The target is an antitoxin SocA-like Panacea domain-containing protein from Eubacteriales.

Target sequence: MAVSIFDVANYFLSKIDFGSGGSITPLKLQKLTYYAQAWYLVFYDRPLFGEHFEAWAHGPANPELFRLYKGYGWRSIEPLDDFCPNMFSDEQIEHLDEVWEAYGMYDGKYLENLTHQEDPWLEARGGCRAGDICDNIITQDSMKRYYSKVLQESNAQ

Starting nanobody, numbered sequentially rather than by an antibody scheme: QVQLQESGGGLVQAGGSLRLSCAASGSDIILLTMGWYRQAPGKQRELVAVIVLKAKSYADSVKGRFTISRDNAKNTVYLQMDSLRPEDTAVYYCNAKQGSRDSQEYWGQGTQVTVSS

Co-folded model of the target and the binder:
Amino acid sequence: MAVSIFDVANYFLSKIDFGSGGSITPLKLQKLTYYAQAWYLVFYDRPLFGEHFEAWAHGPANPELFRLYKGYGWRSIEPLDDFCPNMFSDEQIEHLDEVWEAYGMYDGKYLENLTHQEDPWLEARGGCRAGDICDNIITQDSMKRYYSKVLQESNAQ
Amino acid sequence: QVQLQESGGGLVQAGGSLRLSCAASGSDIILLTMGWYRQAPGKQRELVAVIVLKAKSYADSVKGRFTISRDNAKNTVYLQMDSLRPEDTAVYYCNAKQGSRDSQEYWGQGTQVTVSS
Repeated sequence: MAVSIFDVANYFLSKIDFGSGGSITPLKLQKLTYYAQAWYLVFYDRPLFGEHFEAWAHGPANPELFRLYKGYGWRSIEPLDDFCPNMFSDEQIEHLDEVWEAYGMYDGKYLENLTHQEDPWLEARGGCRAGDICDNIITQDSMKRYYSKVLQESNAQ
Repeated sequence: QVQLQESGGGLVQAGGSLRLSCAASGSDIILLTMGWYRQAPGKQRELVAVIVLKAKSYADSVKGRFTISRDNAKNTVYLQMDSLRPEDTAVYYCNAKQGSRDSQEYWGQGTQVTVSS
């Protein structure tokens, strides 16, 4: 069964813990789902979900996910207490947990700045200036290529 | 500024085990790639193991005997070395990278591992 970006977003919102300081703003949610897709393309040679990311001024973003959570603005989204992750395989759960452990302690602004330094966003901006409105597609091929290079730079072979 | 601190080296008999640790400190920078290199006397530094997110890669000479792992909460990477051989004798260096464009590479000071026969 194919999962959606909304299923992945709900999974991350279910990871928010009382008193741990873990919070997710709309900006952070966009980046977490982006990195979940990017690394899934690298590890499993296929997308985790079919929805696309665009190269917005604030980093990779999916328009439908934005519209869903734009009412929160810069505030933390409420935790999702009753989410059942039964649409995910064990492999997918493991993947999402690894993404959460690697990126989840960083706020959305930090993650935005990180994506601004990475080829998939930079390439998709094309002729757009850093602050320009831009909705160019960040391709799955660009994501897979760049993050595969990150994986391979410390070659054991 | 990132600082890498290795520990866990020492002298061990062939067939024995050691666990190396490398703790990263000094900034809130994500270190996406962490790994271990080693340099034996008179030889070039060689990659031993690397971890990127959950992906682990090993040099052929250590595959099946060494295990790399990381604890993101402690910002620490480990190298479990089992079935040690005299040819594993080297200074072991921790390495880390942010993984972004123009990101810097960071190195520890090294820790000596000596395997007696």

All structures and binding outcomes here are computed predictions, not measurements.

The first design changes the binder's Ala55 to Met in CDR2, where alanine rests against target Phe43. Does this variant hold on to the target more tightly?

Prediction: Seemingly not; its grip loosens sharply compared with the starting design. No reliable binding arrangement emerges, perhaps because the space beside Phe43 cannot take a long side chain.

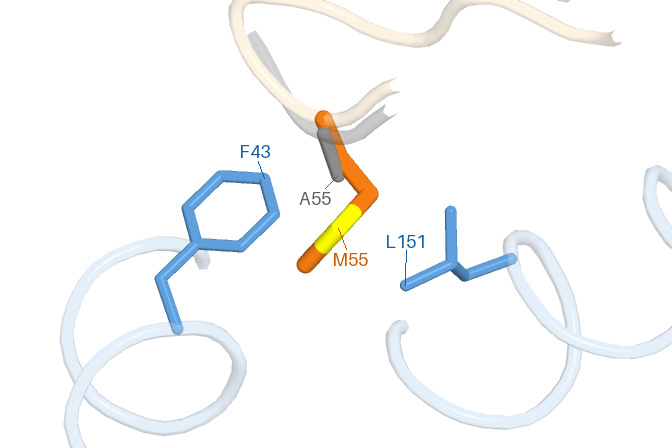
Ala55 to Met near target Phe43 and Leu151, with the old side chain gray, the new one orange and target residues blue. Only one of the repeated predictions is pictured each time, with dashes for its possible hydrogen bonds; the text counts only contacts that most of the models share.

Binder Val52, in CDR2, sits against target Trp39 and Leu151. Does changing Val52 to Leu compromise recognition of the target?

Prediction: No, recognition improves, and this design becomes the running best. Leucine keeps the same partners, while binder Val50 gains target Asn155 and binder Lys54 stops packing against target Tyr44. Leucine's extra reach probably fills this hydrophobic spot more snugly.

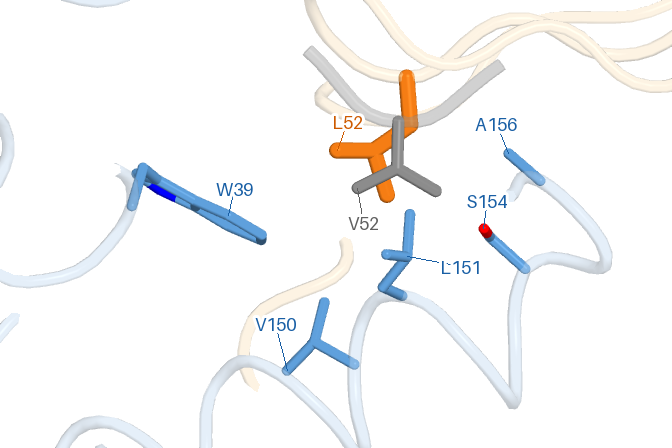
Val52 to Leu, with target Trp39, Val150, Leu151, Ser154 and Ala156.

Binder Ile30, in CDR1, nestles among target Tyr103, Tyr106, Tyr110 and Leu114, and its backbone hydrogen-bonds to Tyr110. Does changing Ile30 to Pro give a binder at least as good as the running best?

Prediction: No, it falls short. Proline keeps the packing partners but loses the hydrogen bond, plausibly because it has no backbone NH. New contacts from binder Ser57 to target Ala156 and binder Lys97 to the backbone of target Glu153 do not compensate.

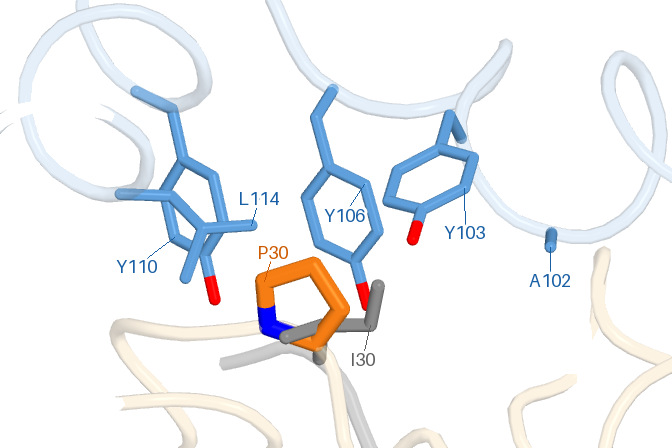
Ile30 to Pro, with target Ala102, Tyr103, Tyr106, Tyr110 and Leu114.

In CDR2, binder Leu53 lies against target Trp39 and Phe43. Does changing Leu53 to Arg tighten the hold?

Prediction: Seemingly not; the grip is far looser, and the model finds no convincing complex. A long, charged side chain probably fits poorly where compact leucine covers these aromatic rings.

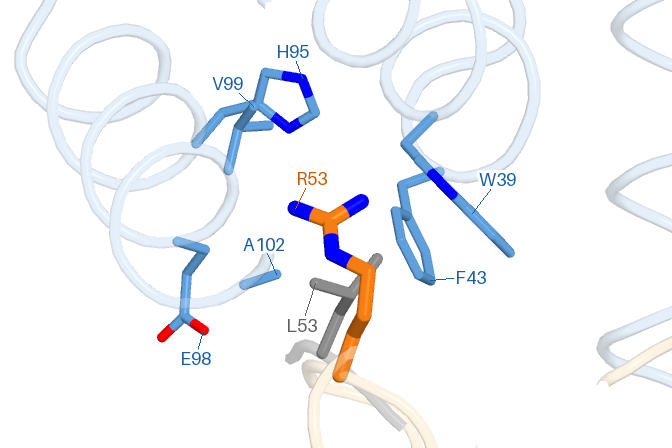
Leu53 to Arg, with target Trp39, Phe43, His95, Glu98, Val99 and Ala102.

The binder's newly acquired Leu52 contacts target Trp39 and Leu151. Does changing Leu52 to Phe compromise recognition?

Prediction: Yes, severely, and the binder's placement becomes uncertain. Phenylalanine is also hydrophobic, but its rigid ring may be too bulky for a space that accepts valine and leucine.

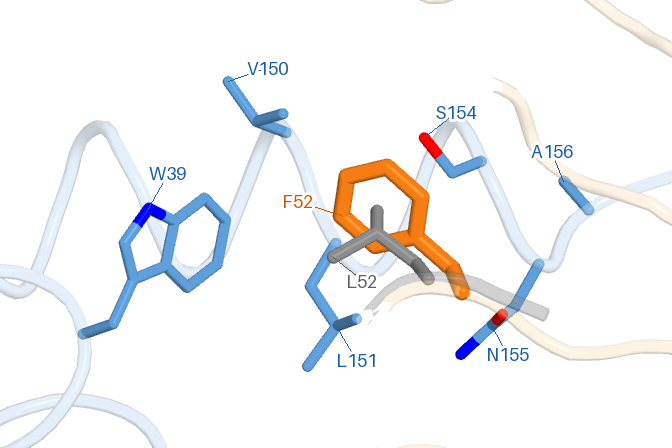
Leu52 to Phe, with target Trp39, Val150, Leu151, Ser154, Asn155 and Ala156.

Binder Asp28, in CDR1, only grazes target Tyr106 and Tyr110. With Asp28 changed to Asn, does the design reach the standard of the running best?

Prediction: No, it falls far short, with no dependable docking. Such faint contacts do not explain so large a loss from a similarly sized, neutral side chain.

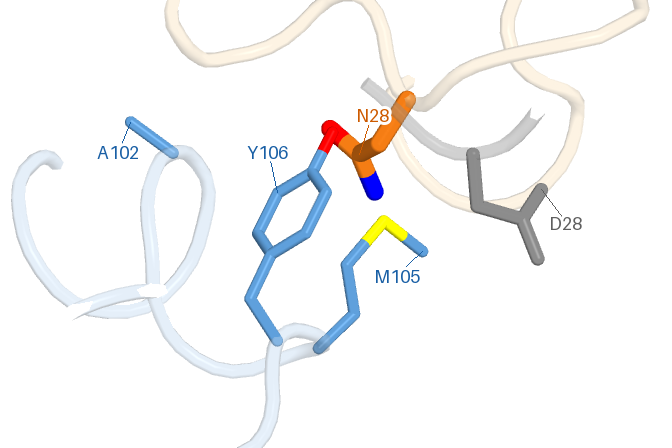
Asp28 to Asn, laid onto the earlier design's pose, with target Ala102, Met105 and Tyr106.

The next design changes binder Leu53 to Phe, at the CDR2 position touching target Trp39 and Phe43. Does it hold on more tightly?

Prediction: Seemingly not; its grip loosens greatly, and no trustworthy complex forms. Aromatic rings can pack well together, but this site appears to need leucine's size and shape as well as its hydrophobicity.

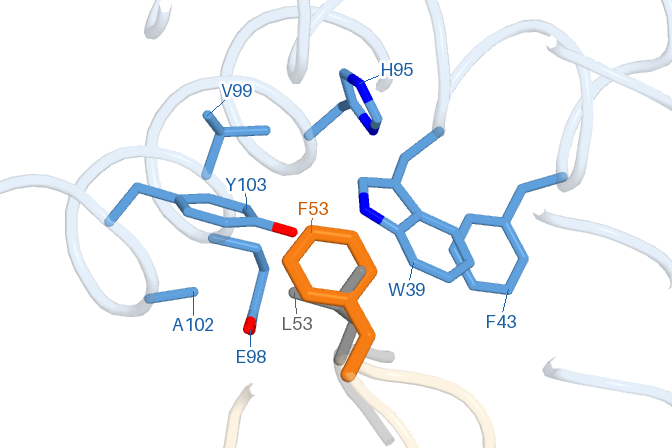
Leu53 to Phe, with target Trp39, Phe43, His95, Glu98, Val99, Ala102 and Tyr103.

Another replacement beside target Trp39 and Phe43 is binder Leu53 to Glu. Does it compromise recognition?

Prediction: Yes, badly; again the model cannot place the binder with confidence. Burying a carboxylate near aromatic rings and target Glu98 is probably costly. With both charges and a larger ring disfavored, a compact aliphatic side chain seems the best fit.

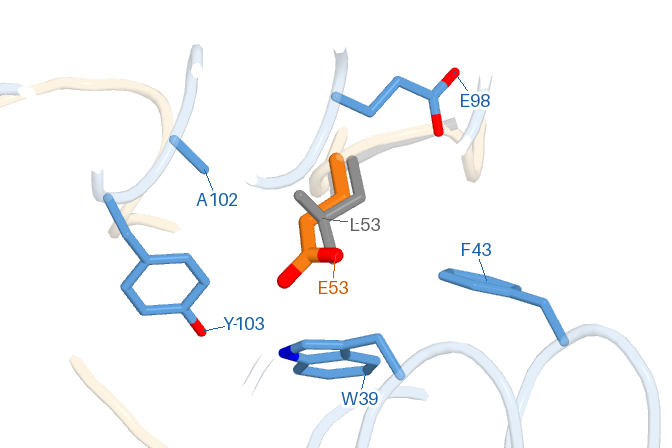
Leu53 to Glu, laid onto the earlier design's pose, with target Trp39, Phe43, Glu98, Ala102 and Tyr103.

In CDR3, binder Ser100 brushes target Leu114, Gln117 and Tyr146. If the running best sets the bar, does Ser100 to Arg clear it?

Prediction: No, it falls short. Arginine packs against Tyr146, and binder Ser57 picks up target Asn155. The added contact may not repay the cost of confining a long, positive side chain near target Lys149.

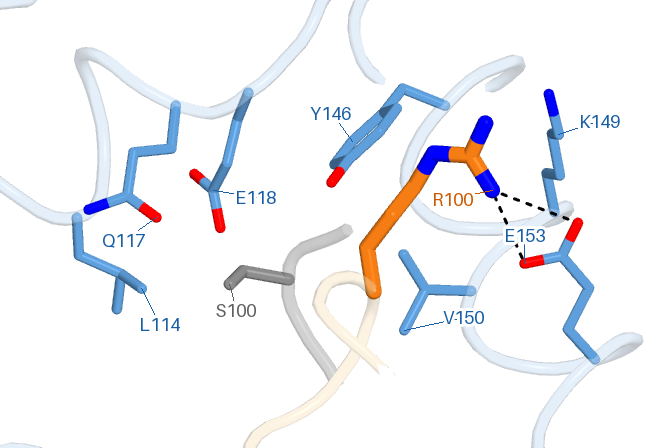
Ser100 to Arg, with target Leu114, Gln117, Glu118, Tyr146, Lys149, Val150 and Glu153.

Binder Leu32, in CDR1, leans on target Trp39. Does changing Leu32 to Met strengthen the grip?

Prediction: Seemingly not; the grip weakens drastically, leaving no well-defined binding position. Methionine is similar in size and also nonpolar, so its flexible, unbranched shape may be the problem.

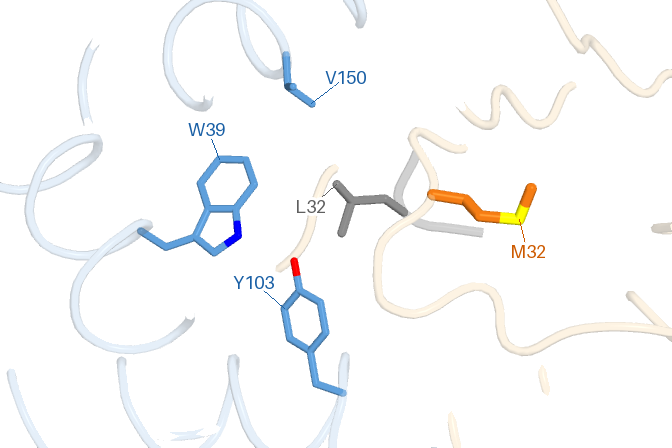
Leu32 to Met, laid onto the earlier design's pose, with target Trp39, Tyr103 and Val150.

Binder Ile30 packs against target Tyr103, Tyr106, Tyr110 and Leu114, with a backbone hydrogen bond to Tyr110. Does changing Ile30 to Ala compromise recognition?

Prediction: Yes, heavily. Alanine gives up all those contacts and meets target Ala102 instead. Binder Asp28 gains target Met105, and binder Leu31 gains Ala102 and Tyr103. Meanwhile, binder Ile29 loses its backbone hydrogen bond to target Tyr106, and binder Leu52 and Leu53 leave target Trp39 and Phe43, respectively. These widespread shifts suggest that a substantial side chain here anchors the whole nanobody.

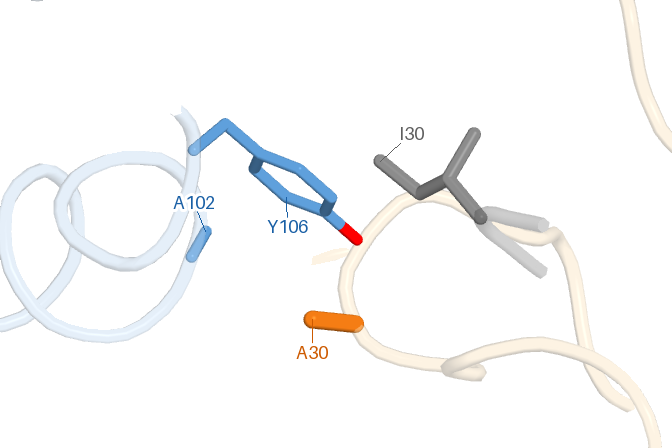
Ile30 to Ala, with the old binder laid onto the new pose, near target Ala102 and Tyr106.

The next replacement is binder Asp28 to Gly, at the CDR1 position that skims target Tyr106 and Tyr110. Is this design at least the equal of the running best?

Prediction: Yes, and it surpasses it, becoming the running best with Leu52 retained. Glycine makes only faint contact with Tyr106, but binder Leu52 gains target Ser154 and binder Ser57 gains target Ala156. Since asparagine fared so poorly, losing the charge is unlikely to be the whole explanation. Glycine's backbone freedom may let the binder settle more comfortably.

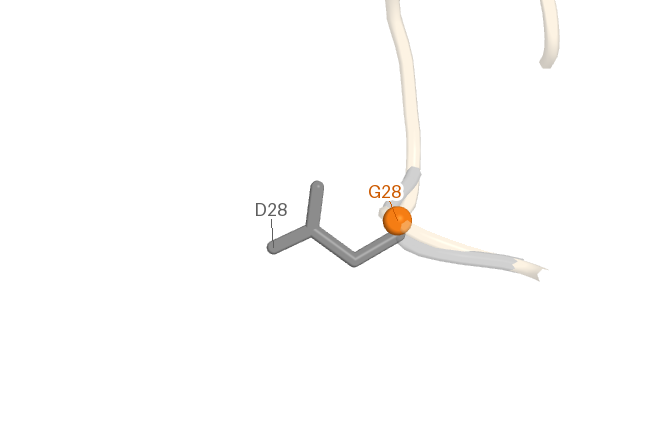
Asp28 to Gly, with no target residue close enough to be drawn.

Binder Leu52 now touches target Trp39, Leu151 and Ser154. Does changing Leu52 to Ile give a tighter hold?

Prediction: Seemingly not; the hold is much looser. Isoleucine keeps Trp39 and Leu151 but loses Ser154. Binder Val50 and Ala55 both lose target Ala156, and Ala55 also loses Gln157, although binder Leu47, Val50 and Lys54 gain target Asn155, Ser154 and Tyr44, respectively. Like valine, isoleucine branches next to the backbone, which may seat CDR2 less well against the target's C-terminal end.

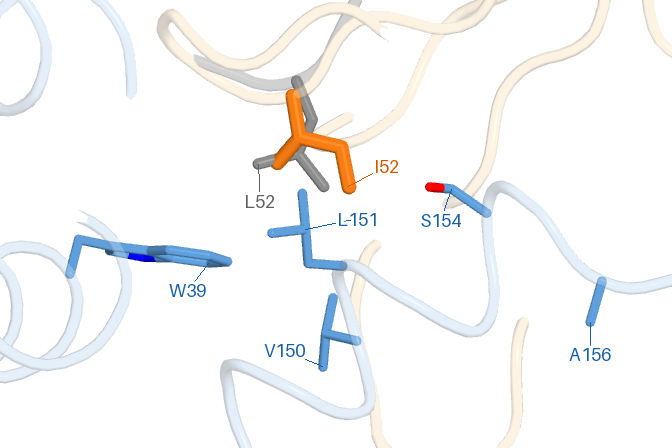
Leu52 to Ile, with target Trp39, Val150, Leu151, Ser154 and Ala156.

In the running best, binder Ser100 of CDR3 makes only glancing contact with target Tyr146. Does changing Ser100 to Ala compromise recognition?

Prediction: No, recognition is essentially unaffected, and the running best keeps serine. Alanine lightly touches target Leu114, Gln117 and Tyr146. The hydroxyl appears dispensable, and the contrast with arginine suggests that a small residue suits this position.

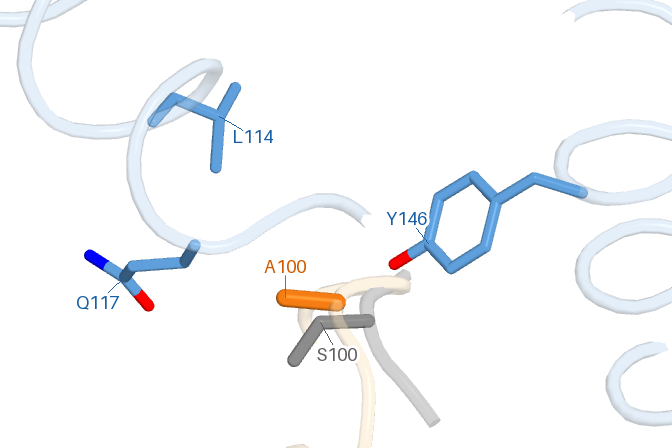
Ser100 to Ala, with target Leu114, Gln117 and Tyr146.

Binder Asp102, also in CDR3, has no lasting contact with the target. Does Asp102 to Asn meet the bar set by the running best?

Prediction: Yes, it roughly matches it, though the replacement is not carried forward. Asparagine makes no steady contact either, so the charge here probably matters little.

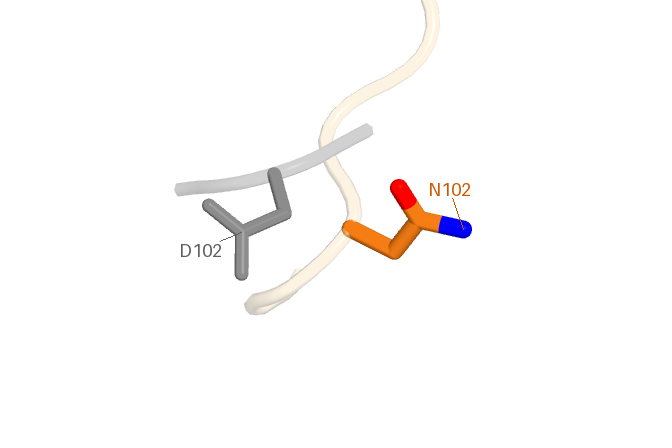
Asp102 to Asn, with no target residue close enough to be drawn.

Binder Gly99, in CDR3, just reaches target Val150. Does the Gly99 to Ile variant hold on more tightly?

Prediction: Seemingly not; its grip loosens. Isoleucine packs against target Val150 and Ser154, while binder Ile30 loses target Leu114. The added bulk may nudge the binder out of position or restrict a loop that relies on glycine's flexibility.

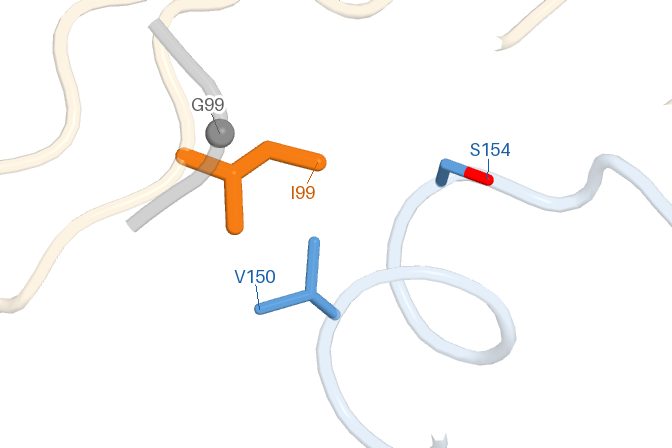
Gly99 to Ile, with target Val150 and Ser154.

At the same lightly touching position beside target Val150, does binder Gly99 to Leu compromise recognition?

Prediction: Yes, recognition suffers. Leucine also packs against Val150 and Ser154, and binder Ile30 again loses target Leu114, though binder Arg101 gains target Gln117. Both isomers fare worse than glycine, which points to bulk or lost flexibility rather than branching.

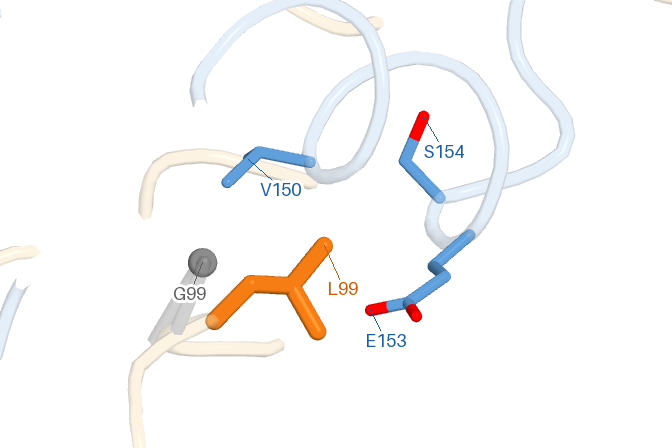
Gly99 to Leu, with target Val150, Glu153 and Ser154.

Binder Ile30 still contacts target Tyr103, Tyr106, Tyr110 and Leu114, with its backbone bonded to Tyr110. Does Ile30 to Leu measure up to the running best?

Prediction: Yes, it about matches it, and the running best keeps isoleucine. Leucine preserves the tyrosine packing and the hydrogen bond but loses Leu114, while binder Leu52 loses target Ser154. Those lost contacts therefore seem less important than filling the space among the tyrosines and keeping the backbone bond.

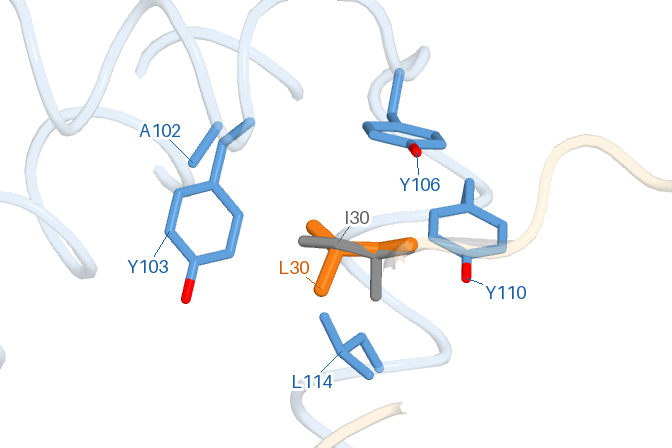
Ile30 to Leu, with target Ala102, Tyr103, Tyr106, Tyr110 and Leu114.

The overall best design combines Val52 to Leu with Asp28 to Gly. It is predicted to bind far better than the starting design, with a confidently modelled interface.

Final sequence: QVQLQESGGGLVQAGGSLRLSCAASGSGIILLTMGWYRQAPGKQRELVAVILLKAKSYADSVKGRFTISRDNAKNTVYLQMDSLRPEDTAVYYCNAKQGSRDSQEYWGQGTQVTVSS

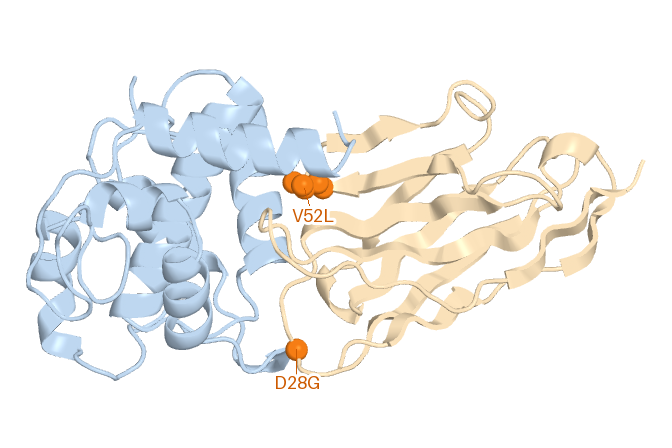
The whole final complex, with the target pale blue, the binder pale orange and side chains that differ from the start as orange spheres.

The predictions favor a binder that fits closely against the target's aromatic patches. In CDR1, they favor isoleucine or leucine at position 30 against target Tyr103, Tyr106 and Tyr110, with backbone hydrogen bonds from positions 29 and 30 to Tyr106 and Tyr110. Leucine is preferred to methionine at 32, and glycine is the best residue tried at 28. In CDR2, they favor leucine at 52 against target Trp39 and Leu151, leucine at 53 against Trp39 and Phe43, and a small alanine at 55. CDR3 does best with glycine at 99 and serine or alanine at 100, while 102 accepts aspartate or asparagine.

The final model also has polar links from binder Lys54 to target Tyr44, from binder Lys56, Ser57 and Lys97 to the backbone of the target's C-terminal end, and a salt bridge from binder Arg101 to target Asp119, though no replacement tests these directly.

The predictions argue against charge at binder position 53, aromatic rings at 52 or 53, isoleucine at 52, proline or alanine at 30, asparagine at 28, and large side chains at 55, 99 or 100. On this target, they reward precise shape more than added contact.